A phenylalanine on a β-strand gives this target site its character: a broad aromatic face, with an acidic side chain and exposed strand backbone close by. The target is the ligand-binding domain of an AsnC/Lrp-type transcription regulator from the TACK group. The binder is a small helical protein.

Target: MVRGLILIKTTARAVSLRFPNVVKEARKIPGVTDAFSVFGRFDVAVFIEAEDYDKLREIASKVNAIPGVKSTETLSEA

Starting binder: SNEAARTAHFIHVLAIRLIPAMRAAGASIEEKQQALGFRLDLADVVERGERISRRLRRRIRRFLRRIQRKYGDSEEVRSTAAQALEVLDSIPVQ

Predicted structure:
């Protein structure tokens, strides 16, 4: 079991009232254990758990595909 | 070794271990946001090649002690907060 943190920058429109909430969409992805808004140079933090690093990368890919996600940075367990 | 490695270790303990333990113990979104905010502040310090300020270290220490006290019934929070405090105190300040 490997843990990770995905830090998300969203497009300006993704934080508007018209876009699906990136937090809500992230929470639907299997392996996501927590997700919430943050302030500063990132907009959303997504916490993930996976069996191994290959599965972790698969989850990260799904997070990166959420509409409104501009870019991501992933921090993983050693 | 050196201070950059200790700061990176602290950031890892904070983000990857403590915040999930706080979540499992029922910590509020605001408390988790504050913890992540400290991780981001520290990442910025490291990116600038600077040392953590006495003020920032004091703010983080106060936060960790509050979390340790409030969620001390959780073994994972208790042990991880203690580890975080130990690592934090080993990092040189400006």
């Amino acid at each position: 079991m490997v843990r990770g943190l995905i830090l998300i920058k969203t497009t300006a429109r993704a934080v508007s009232l018209r876009f699906p909430n990136v937090v809500k969409e992230a929470r639907k992805i299997p392996g996501v254990t927590d997700a919430f808004s943050v302030f500063g140079r990132f907009d959303v933090a997504v916490f993930i758990e996976a069996e191994d690093y290959d599965k972790l990368r698969e989850i990260a890919s799904k997070v990166n595909a959420i509409p409104g996600v501009k870019s991501t940075e992933t921090l993983s367990e050693a | 070794s050196n201070e950059a490695a200790r700061t990176a270790h602290f950031i890892h303990v904070l983000a990857i271990r403590l915040i999930p333990a706080m979540r499992a113990a029922g910590a509020s979104i605001e408390e988790k946001q504050q913890a992540l905010g400290f991780r981001l502040d520290l990442a910025d310090v490291v990116e600038r090649g600077e040392r953590i300020s006495r003020r920032l270290r004091r703010r983080i220490r106060r936060f960790l002690r509050r979390i340790q006290r409030k969620y001390g019934d959780s073994e994972e929070v208790r042990s991880t907060a203690a580890q975080a405090l130990e690592v934090l105190d080993s990092i040189p300040v400006q």

The phenylalanine is target Phe36. In the starting design, Ile29, Lys32, Gln33 and Leu36 on binder helix 2 all pack on it. Lys32 also forms a salt bridge with target Asp34, and Gln33 hydrogen-bonds to the backbone of target Ser37. Helix 1 lies over target Gly4, Phe47, Leu75 and Glu77, with Ile16 near its middle.

Structures and outcomes alike are computed: every change in binding described here is a prediction, and none has been measured. Each candidate is compared with the incumbent, the best design so far.

## Candidate 1: Arg17Glu + Ile19Lys + Lys32Tyr

Q: In the incumbent, binder Ile19 packs on target Phe47, Lys32 pairs with Asp34 and packs on Phe36, and Arg17 only grazes Arg3. In the computational model, does Arg17Glu + Ile19Lys + Lys32Tyr tighten or loosen the complex with the target?

A: It loosens the modelled complex by a large margin, and the incumbent stays. The model finds no reliable placement for this candidate, so there are no new contacts to read. One plausible factor is Ile19Lys, which puts a charge where a greasy side chain met an aromatic ring, but the three mutations cannot be separated.

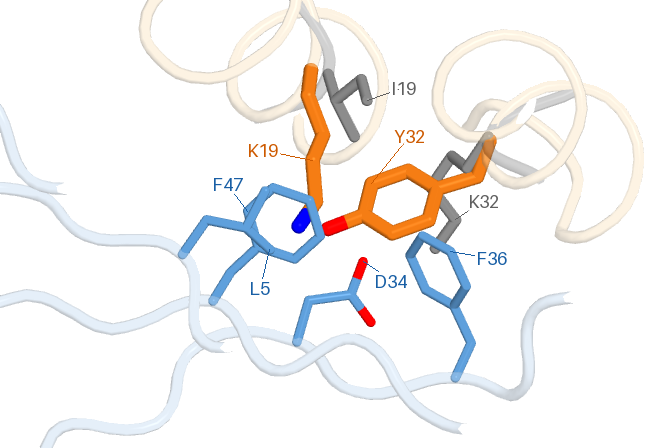
Close-up of Lys32Tyr and Ile19Lys, laid onto the earlier design's pose, with old side chains gray, new ones orange and target residues Leu5, Asp34, Phe36 and Phe47 blue. Each close-up shows one of several predicted models, with close polar atoms joined by dashes; some don't hold up in repeat predictions, and the text doesn't count them.

## Candidate 2: Arg23Ala + Arg39Tyr + Leu40Tyr

Q: Binder Arg23 hydrogen-bonds to the backbone of target Thr33 and packs on Asp34. Arg39 brushes Leu7 and Leu75, and Leu40 packs on Phe42. Can the Arg23Ala + Arg39Tyr + Leu40Tyr variant out-bind the incumbent in the predictions?

A: No, it falls short: predicted binding is worse, and the incumbent stays. Both tyrosines pack on target Leu7, and Tyr40 also reaches Val38 and Phe42, while binder Leu36 loses Leu7. Ala23 is probably too short to replace arginine's hydrogen bond, which may outweigh the added aromatic contact.

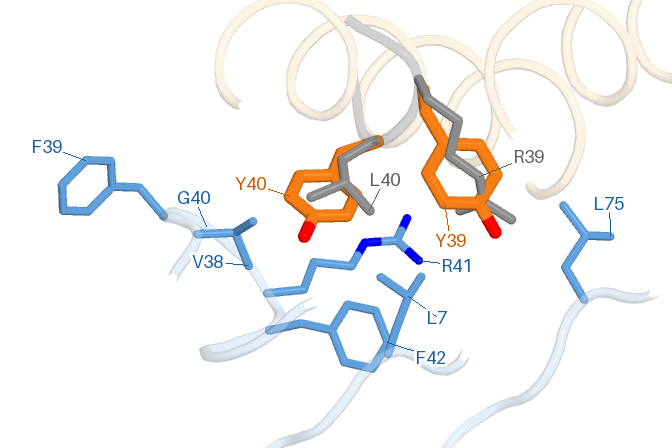
Close-up of Leu40Tyr and Arg39Tyr, with target residues Leu7, Val38, Phe39, Gly40, Arg41, Phe42 and Leu75.

## Candidate 3: Ile29Val + Phe38Tyr + Arg39Leu

Q: Binder Ile29 packs on target Phe36, Phe38 has no steady target contact, and Arg39 brushes Leu7 and Leu75. Is Ile29Val + Phe38Tyr + Arg39Leu a gain-of-affinity set of mutations?

A: Yes, predicted affinity improves greatly, and the candidate becomes the incumbent with all three mutations carried forward. The new side chains themselves touch little: Val29 grazes Phe36 and Leu39 grazes Leu5. The gains lie on helix 1, where Ala15 packs on Leu5 and Ile16 adds Ser76 and a backbone hydrogen bond to Arg3. Arg23 loses its hydrogen bond to Thr33. These contacts don't show which mutation matters.

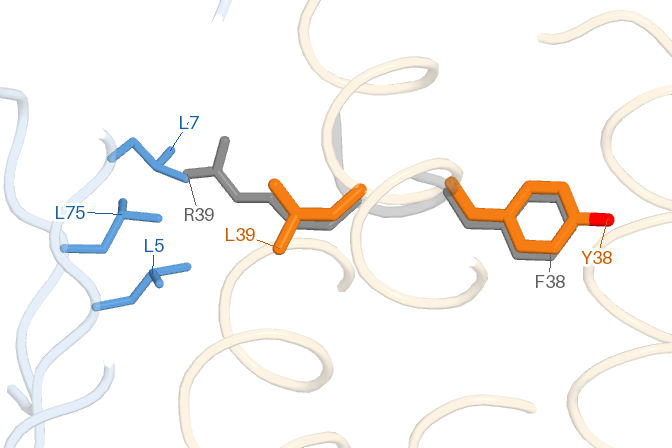
Close-up of Arg39Leu and Phe38Tyr, with target residues Leu5, Leu7 and Leu75.

## Candidate 4: Ala15Lys

Q: Binder Ala15, on helix 1, packs on target Leu5. Does Ala15Lys confer improved predicted recognition of the target?

A: No, predicted recognition worsens greatly, and the incumbent stays. Lys15 packs on Leu5 and Leu75, but its neighbors give ground: Ile16 loses Gly4 and Ser76, and Pro20 loses Phe47. A long, charged side chain probably crowds a spot that suited a small one.

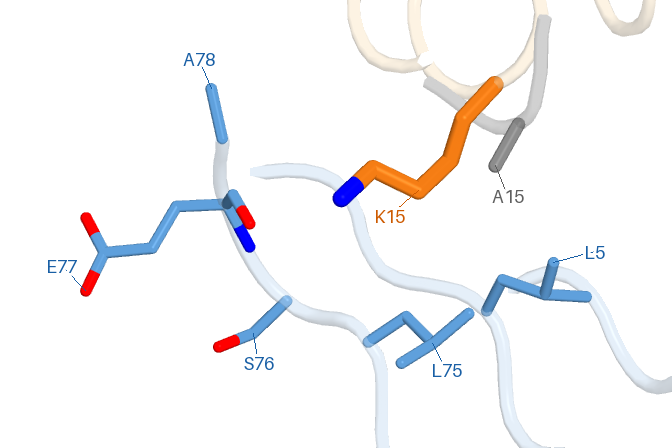
Close-up of Ala15Lys, with target residues Leu5, Leu75, Ser76, Glu77 and Ala78.

## Candidate 5: Ile16Thr + Asp44Lys + Glu47Leu

Q: Binder Ile16 packs on target Arg3, Gly4, Ser76 and Glu77, and its backbone hydrogen-bonds to Arg3. Asp44 and Glu47 both form salt bridges with Arg41. Imagine a version that differs from the incumbent only by Ile16Thr + Asp44Lys + Glu47Leu. How would its predicted affinity compare?

A: Much lower than the reference, so the incumbent stays. The modelled pose shifts, Thr16 keeps only Gly4, and neither Lys44 nor Leu47 makes steady contact. Losing both acidic partners of Arg41 is a likely contributor, though the smaller residue at 16 could be another.

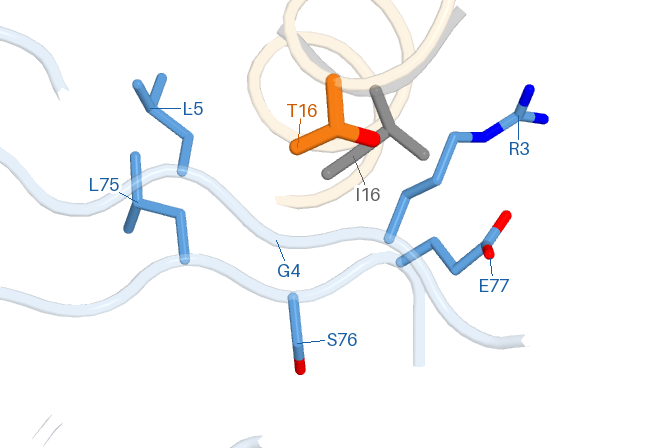
Close-up of Ile16Thr, with target residues Arg3, Gly4, Leu5, Leu75, Ser76 and Glu77.

## Candidate 6: Pro20Asp + Arg23Lys + Lys32Phe

Q: Binder Pro20 packs on target Phe47, Arg23 packs on Thr33 and Asp34, and Lys32 pairs with Asp34 while packing on Phe36. In the model, does Pro20Asp + Arg23Lys + Lys32Phe tighten or loosen the complex?

A: It loosens the predicted complex greatly, and the incumbent stays. New salt bridges do form, Asp20 with Arg3 and Lys23 with Asp34, and Phe32 still packs on Phe36. But the pose shifts, and Ile16 loses Arg3. The new charge pairs evidently don't compensate in the model; which mutation does the damage is unclear.

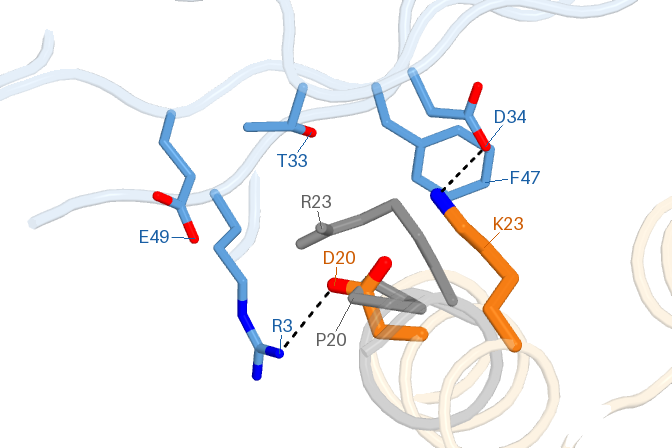
Close-up of Arg23Lys and Pro20Asp, with target residues Arg3, Thr33, Asp34, Phe47 and Glu49.

## Candidate 7: Gln33Ile

Q: Binder Gln33 packs on target Phe36 and hydrogen-bonds to both the backbone and the side chain of Ser37. Can the Gln33Ile variant out-bind the incumbent in the predictions?

A: No, it falls far short, and the incumbent stays. Ile33 still packs on Phe36, but both hydrogen bonds to Ser37 are gone, and binder Leu36 loses Phe36. As a single mutation, this points to the polar end of glutamine as the likely missing piece.

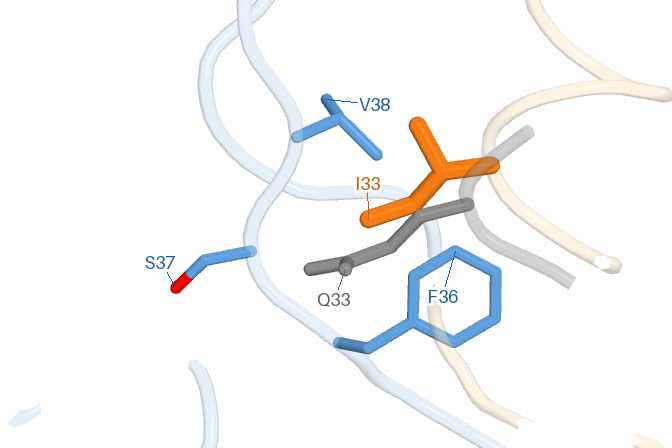
Close-up of Gln33Ile, with target residues Phe36, Ser37 and Val38.

## Candidate 8: Ile16Val + Pro20Leu + Arg23Ser

Q: Binder Ile16 covers target Arg3, Gly4, Ser76 and Glu77, Pro20 packs on Phe47, and Arg23 packs on Thr33 and Asp34. Is Ile16Val + Pro20Leu + Arg23Ser a gain-of-affinity set?

A: No, it greatly reduces predicted affinity, and the incumbent stays. Val16 packs on Arg3, Gly4 and Leu5, Leu20 adds Arg3 to Phe47, and Ser23 hydrogen-bonds to Asp34. Binder Leu36, however, loses Leu7 and Val38. Serine's lack of positive charge beside Asp34 may contribute, but the set cannot be untangled.

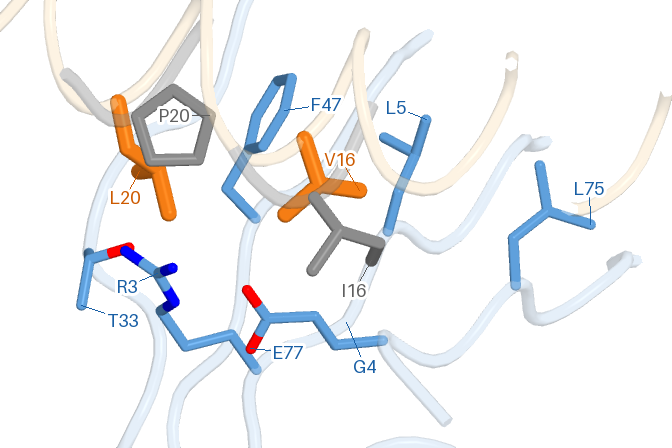
Close-up of Ile16Val and Pro20Leu, with target residues Arg3, Gly4, Leu5, Thr33, Phe47, Leu75 and Glu77.

## Candidate 9: Ile16Val + Arg17Tyr + Leu36Phe

Q: Ile16 is as before, binder Arg17 grazes target Arg3, and Leu36 packs on Leu7, Phe36 and Val38. Does Ile16Val + Arg17Tyr + Leu36Phe confer improved predicted recognition?

A: No, predicted recognition worsens greatly, and the incumbent stays. Phe36 of the binder adds target Leu5 and Ala45, and Arg23 regains its hydrogen bond to the Thr33 backbone. Val16, though, keeps only Glu77. The smaller side chain at 16 may cost more than the larger one at 36 returns.

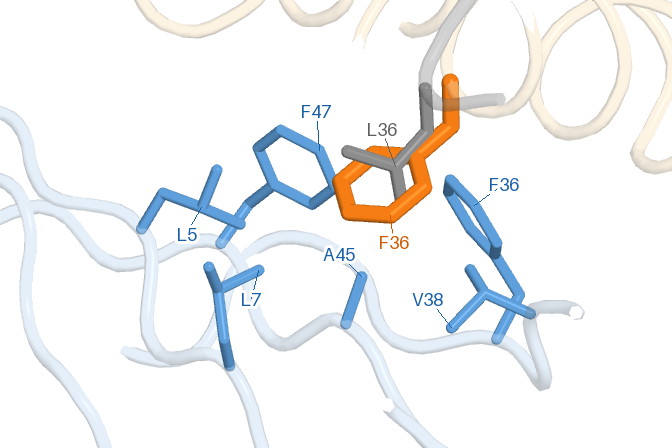
Close-up of Leu36Phe, with target residues Leu5, Leu7, Phe36, Val38, Ala45 and Phe47.

## Candidate 10: Ala15Ser + Arg23Lys + Glu76Arg

Q: Binder Ala15 packs on target Leu5, Arg23 packs on Thr33 and Asp34, and Glu76 on helix 4 forms a salt bridge with Arg3. With only Ala15Ser + Arg23Lys + Glu76Arg changed, how would predicted affinity compare with the incumbent's?

A: Lower than the reference, so the incumbent stays. Ser15 still packs on Leu5 and Lys23 on Asp34, but Arg76 now sits near Arg3, and Ile16 loses its backbone hydrogen bond there. Like charges in place of a salt bridge are a reasonable suspect, though not an isolated one.

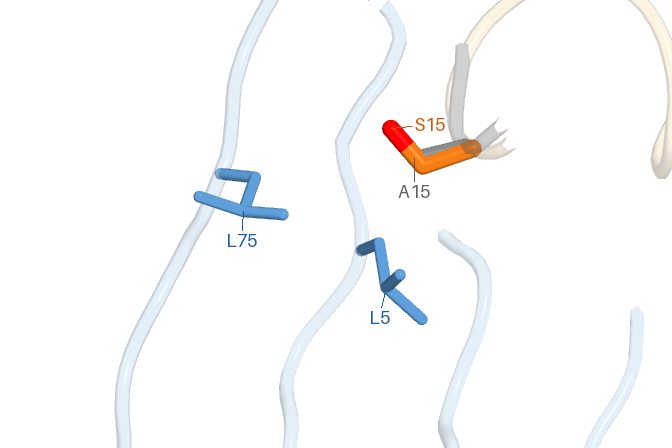
Close-up of Ala15Ser, with target residues Leu5 and Leu75.

## Candidate 11: Arg65Lys

Q: Binder Arg65, on helix 3, has no steady target contact. In the model, does Arg65Lys tighten or loosen the complex?

A: It tightens the predicted complex, and the candidate becomes the incumbent, with Arg65Lys carried forward. Lys65 touches nothing on the target either. Elsewhere, His12 gains Leu75, Val13 gains Glu77 and Ile16 gains Leu5, while Ala15 loses Leu5 and Ile16 its backbone hydrogen bond to Arg3. The contacts don't explain how so distant a mutation helps.

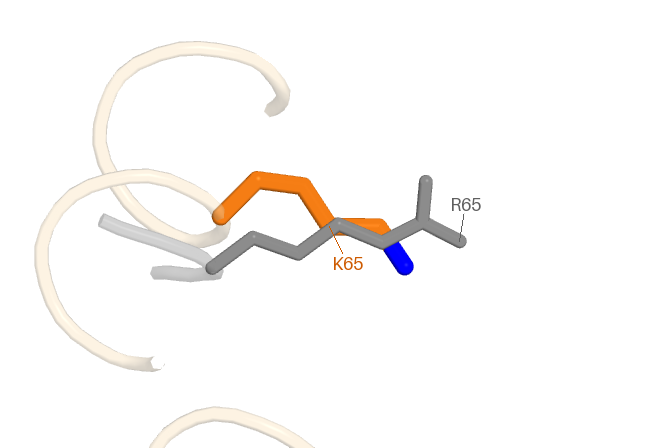
Close-up of Arg65Lys, with no target residue close enough to be drawn.

## Candidate 12: His9Gln + Ile19Leu + Arg23Lys

Q: Binder His9 hydrogen-bonds to the backbone of target Ala78, Ile19 packs on Phe36 and Phe47, and Arg23 hydrogen-bonds to the Thr33 backbone and packs on Asp34. Can the His9Gln + Ile19Leu + Arg23Lys variant out-bind the incumbent in the predictions?

A: No, it roughly ties, and the incumbent stays. Gln9 hydrogen-bonds to the Ser76 backbone instead, Leu19 keeps Phe47 but not Phe36, and Lys23 retains both of arginine's contacts. Similar chemistry at all three positions probably explains the small effect.

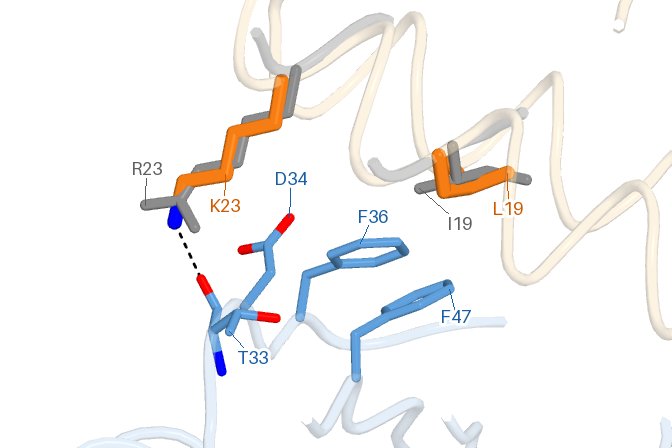
Close-up of Arg23Lys and Ile19Leu, with target residues Thr33, Asp34, Phe36 and Phe47.

## Candidate 13: Ile16Thr

Q: In the current incumbent, binder Ile16 packs on target Arg3, Gly4, Leu5, Leu75, Ser76 and Glu77. Is Ile16Thr, now alone, a gain-of-affinity mutation?

A: No, it reduces predicted affinity, and the incumbent stays. Thr16 keeps Arg3, Ser76 and Glu77 but loses Gly4, Leu5 and Leu75. Arg17 also loses its salt bridge with Glu77. Threonine is smaller and more polar, so it likely fills this greasy patch less well.

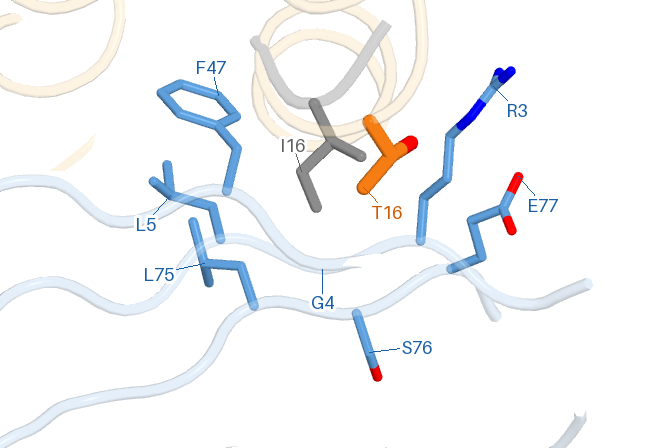
Close-up of Ile16Thr, with target residues Arg3, Gly4, Leu5, Phe47, Leu75, Ser76 and Glu77.

## Candidate 14: Val13Ile + Arg23Tyr + Leu40Met

Q: Binder Val13 packs on target Glu77, Arg23 hydrogen-bonds to the Thr33 backbone and packs on Asp34, and Leu40 packs on Leu7. Does Val13Ile + Arg23Tyr + Leu40Met confer improved predicted recognition?

A: No, predicted recognition worsens greatly, and the incumbent stays. The model cannot settle on a trustworthy pose, so new contacts can't be described. Arg23Tyr removes a positive charge beside Asp34, a possible cause that this set cannot confirm.

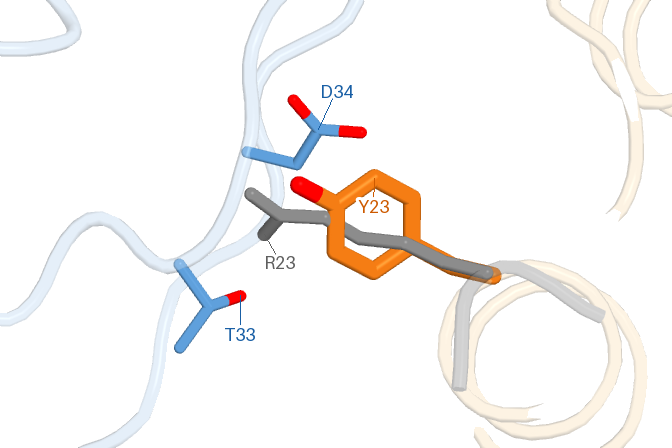
Close-up of Arg23Tyr, with target residues Thr33 and Asp34.

## Candidate 15: Leu40Met

Q: Binder Leu40 packs on target Leu7. Imagine a version that differs from the incumbent only by Leu40Met. How would its predicted affinity compare?

A: Comparable, roughly unchanged, so the incumbent stays. Met40 also packs on Leu7, although binder Leu36 loses Phe36. Both side chains are greasy and similar in size, which probably makes them near-interchangeable here.

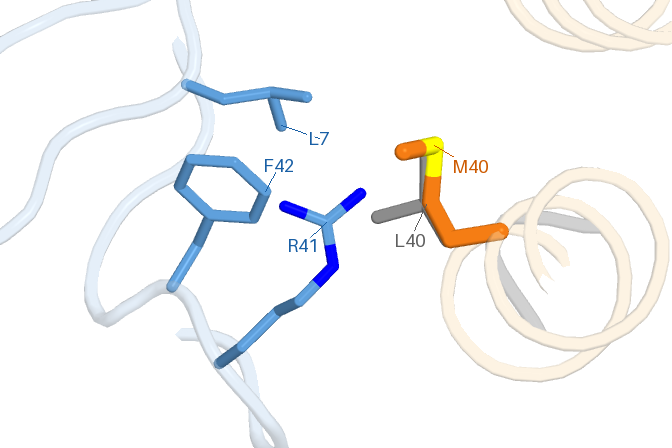
Close-up of Leu40Met, with target residues Leu7, Arg41 and Phe42.

## Candidate 16: Lys32Glu + Gln33Glu + Leu40Phe

Q: Binder Lys32 pairs with target Asp34 and packs on Phe36, Gln33 packs on Phe36 and hydrogen-bonds to Ser37, and Leu40 packs on Leu7. In the model, does Lys32Glu + Gln33Glu + Leu40Phe tighten or loosen the complex?

A: It loosens the predicted complex greatly, and the incumbent stays. Phe40 adds Leu5, but Glu32 now sits near Asp34, and Glu33 keeps Phe36 without the Ser37 hydrogen bonds. Repulsion between acidic side chains likely contributes, though the mutations came together.

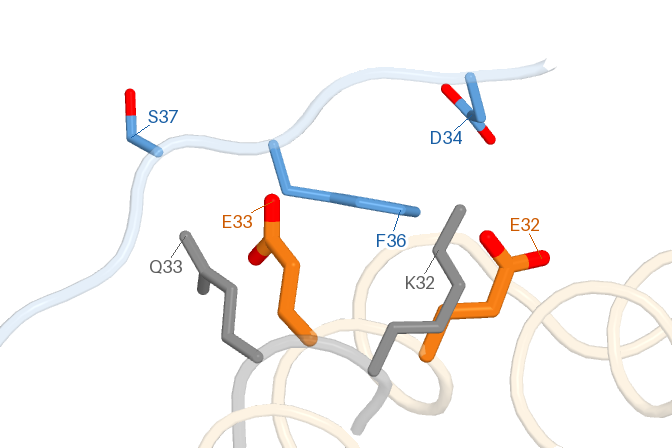
Close-up of Gln33Glu and Lys32Glu, with target residues Asp34, Phe36 and Ser37.

## Candidate 17: His9Arg + Ile16Gln + Arg17Leu

Q: Binder His9 hydrogen-bonds to the Ala78 backbone, Ile16 packs across Arg3, Gly4, Leu5, Leu75, Ser76 and Glu77, and Arg17 sits near Arg3 but forms a salt bridge with Glu77. Can the His9Arg + Ile16Gln + Arg17Leu variant out-bind the incumbent in the predictions?

A: No, it falls far short, and the incumbent stays. Gln16 hydrogen-bonds to the Leu75 backbone, and its own backbone bonds to Arg3, but it packs only on Arg3. Arg9 makes no steady contact, and Leu17 merely grazes Arg3. Trading greasy packing for polarity at 16 is one likely cost; the lost Glu77 salt bridge is another.

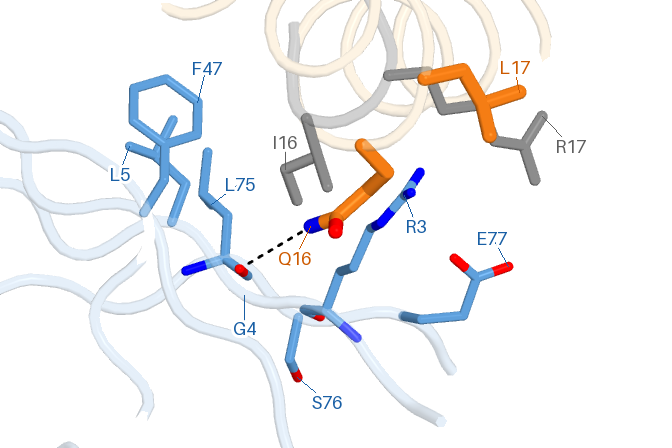
Close-up of Ile16Gln and Arg17Leu, with target residues Arg3, Gly4, Leu5, Phe47, Leu75, Ser76 and Glu77.

## The best design and what this target wants

The overall best is the incumbent from candidate 11: the starting design plus Ile29Val, Phe38Tyr, Arg39Leu and Arg65Lys. Its predicted binding is far better than the start's.

Final binder: SNEAARTAHFIHVLAIRLIPAMRAAGASVEEKQQALGYLLDLADVVERGERISRRLRRRIRRFLKRIQRKYGDSEEVRSTAAQALEVLDSIPVQ

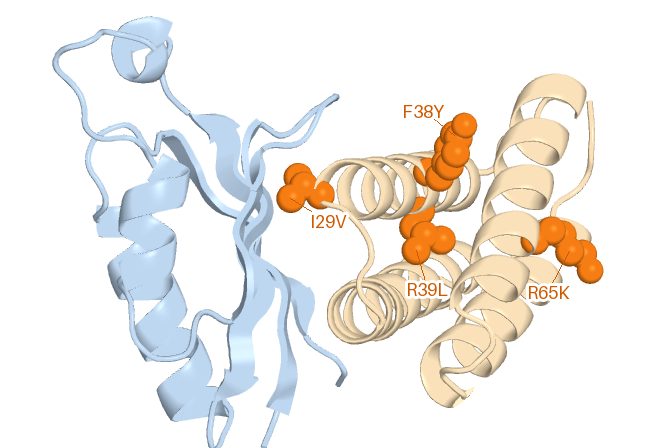
The whole final complex, target pale blue and binder pale orange, with the side chains that differ from the start as orange spheres.

The predictions favor a binder that meets Phe36 with greasy contact and satisfies the polar groups around it. Binder position 33 wants glutamine, which packs on Phe36 and hydrogen-bonds to Ser37; isoleucine alone costs a great deal, and glutamate appears only in a losing set. Position 32 seems to want lysine for Asp34, since tyrosine, phenylalanine and glutamate all appear in losing sets, though never alone.

On helix 1, position 16 favors isoleucine, broad and greasy against Gly4, Leu5 and Leu75. Threonine alone is worse, and valine and glutamine fare badly in company. Position 15 should stay small: lysine alone is strongly unfavorable. Position 23 probably needs a positive charge near Asp34. Lysine is tolerated in one near-tie, while alanine, serine and tyrosine appear only in losing sets.

Some positions are more forgiving. Leucine and methionine are nearly equivalent at 40 against Leu7, and leucine at 19 is acceptable in a near-tie. Acidic residues at 44 and 76 suit Arg41 and Arg3, but their individual worth is untested.

What to avoid, as far as the predictions go, is acid beside Asp34, extra positive charge beside Arg3, and any swap at 33 that gives up the Ser37 hydrogen bonds. New contacts alone are a poor guide: several losing candidates gained them, and Arg65Lys helps without touching the target.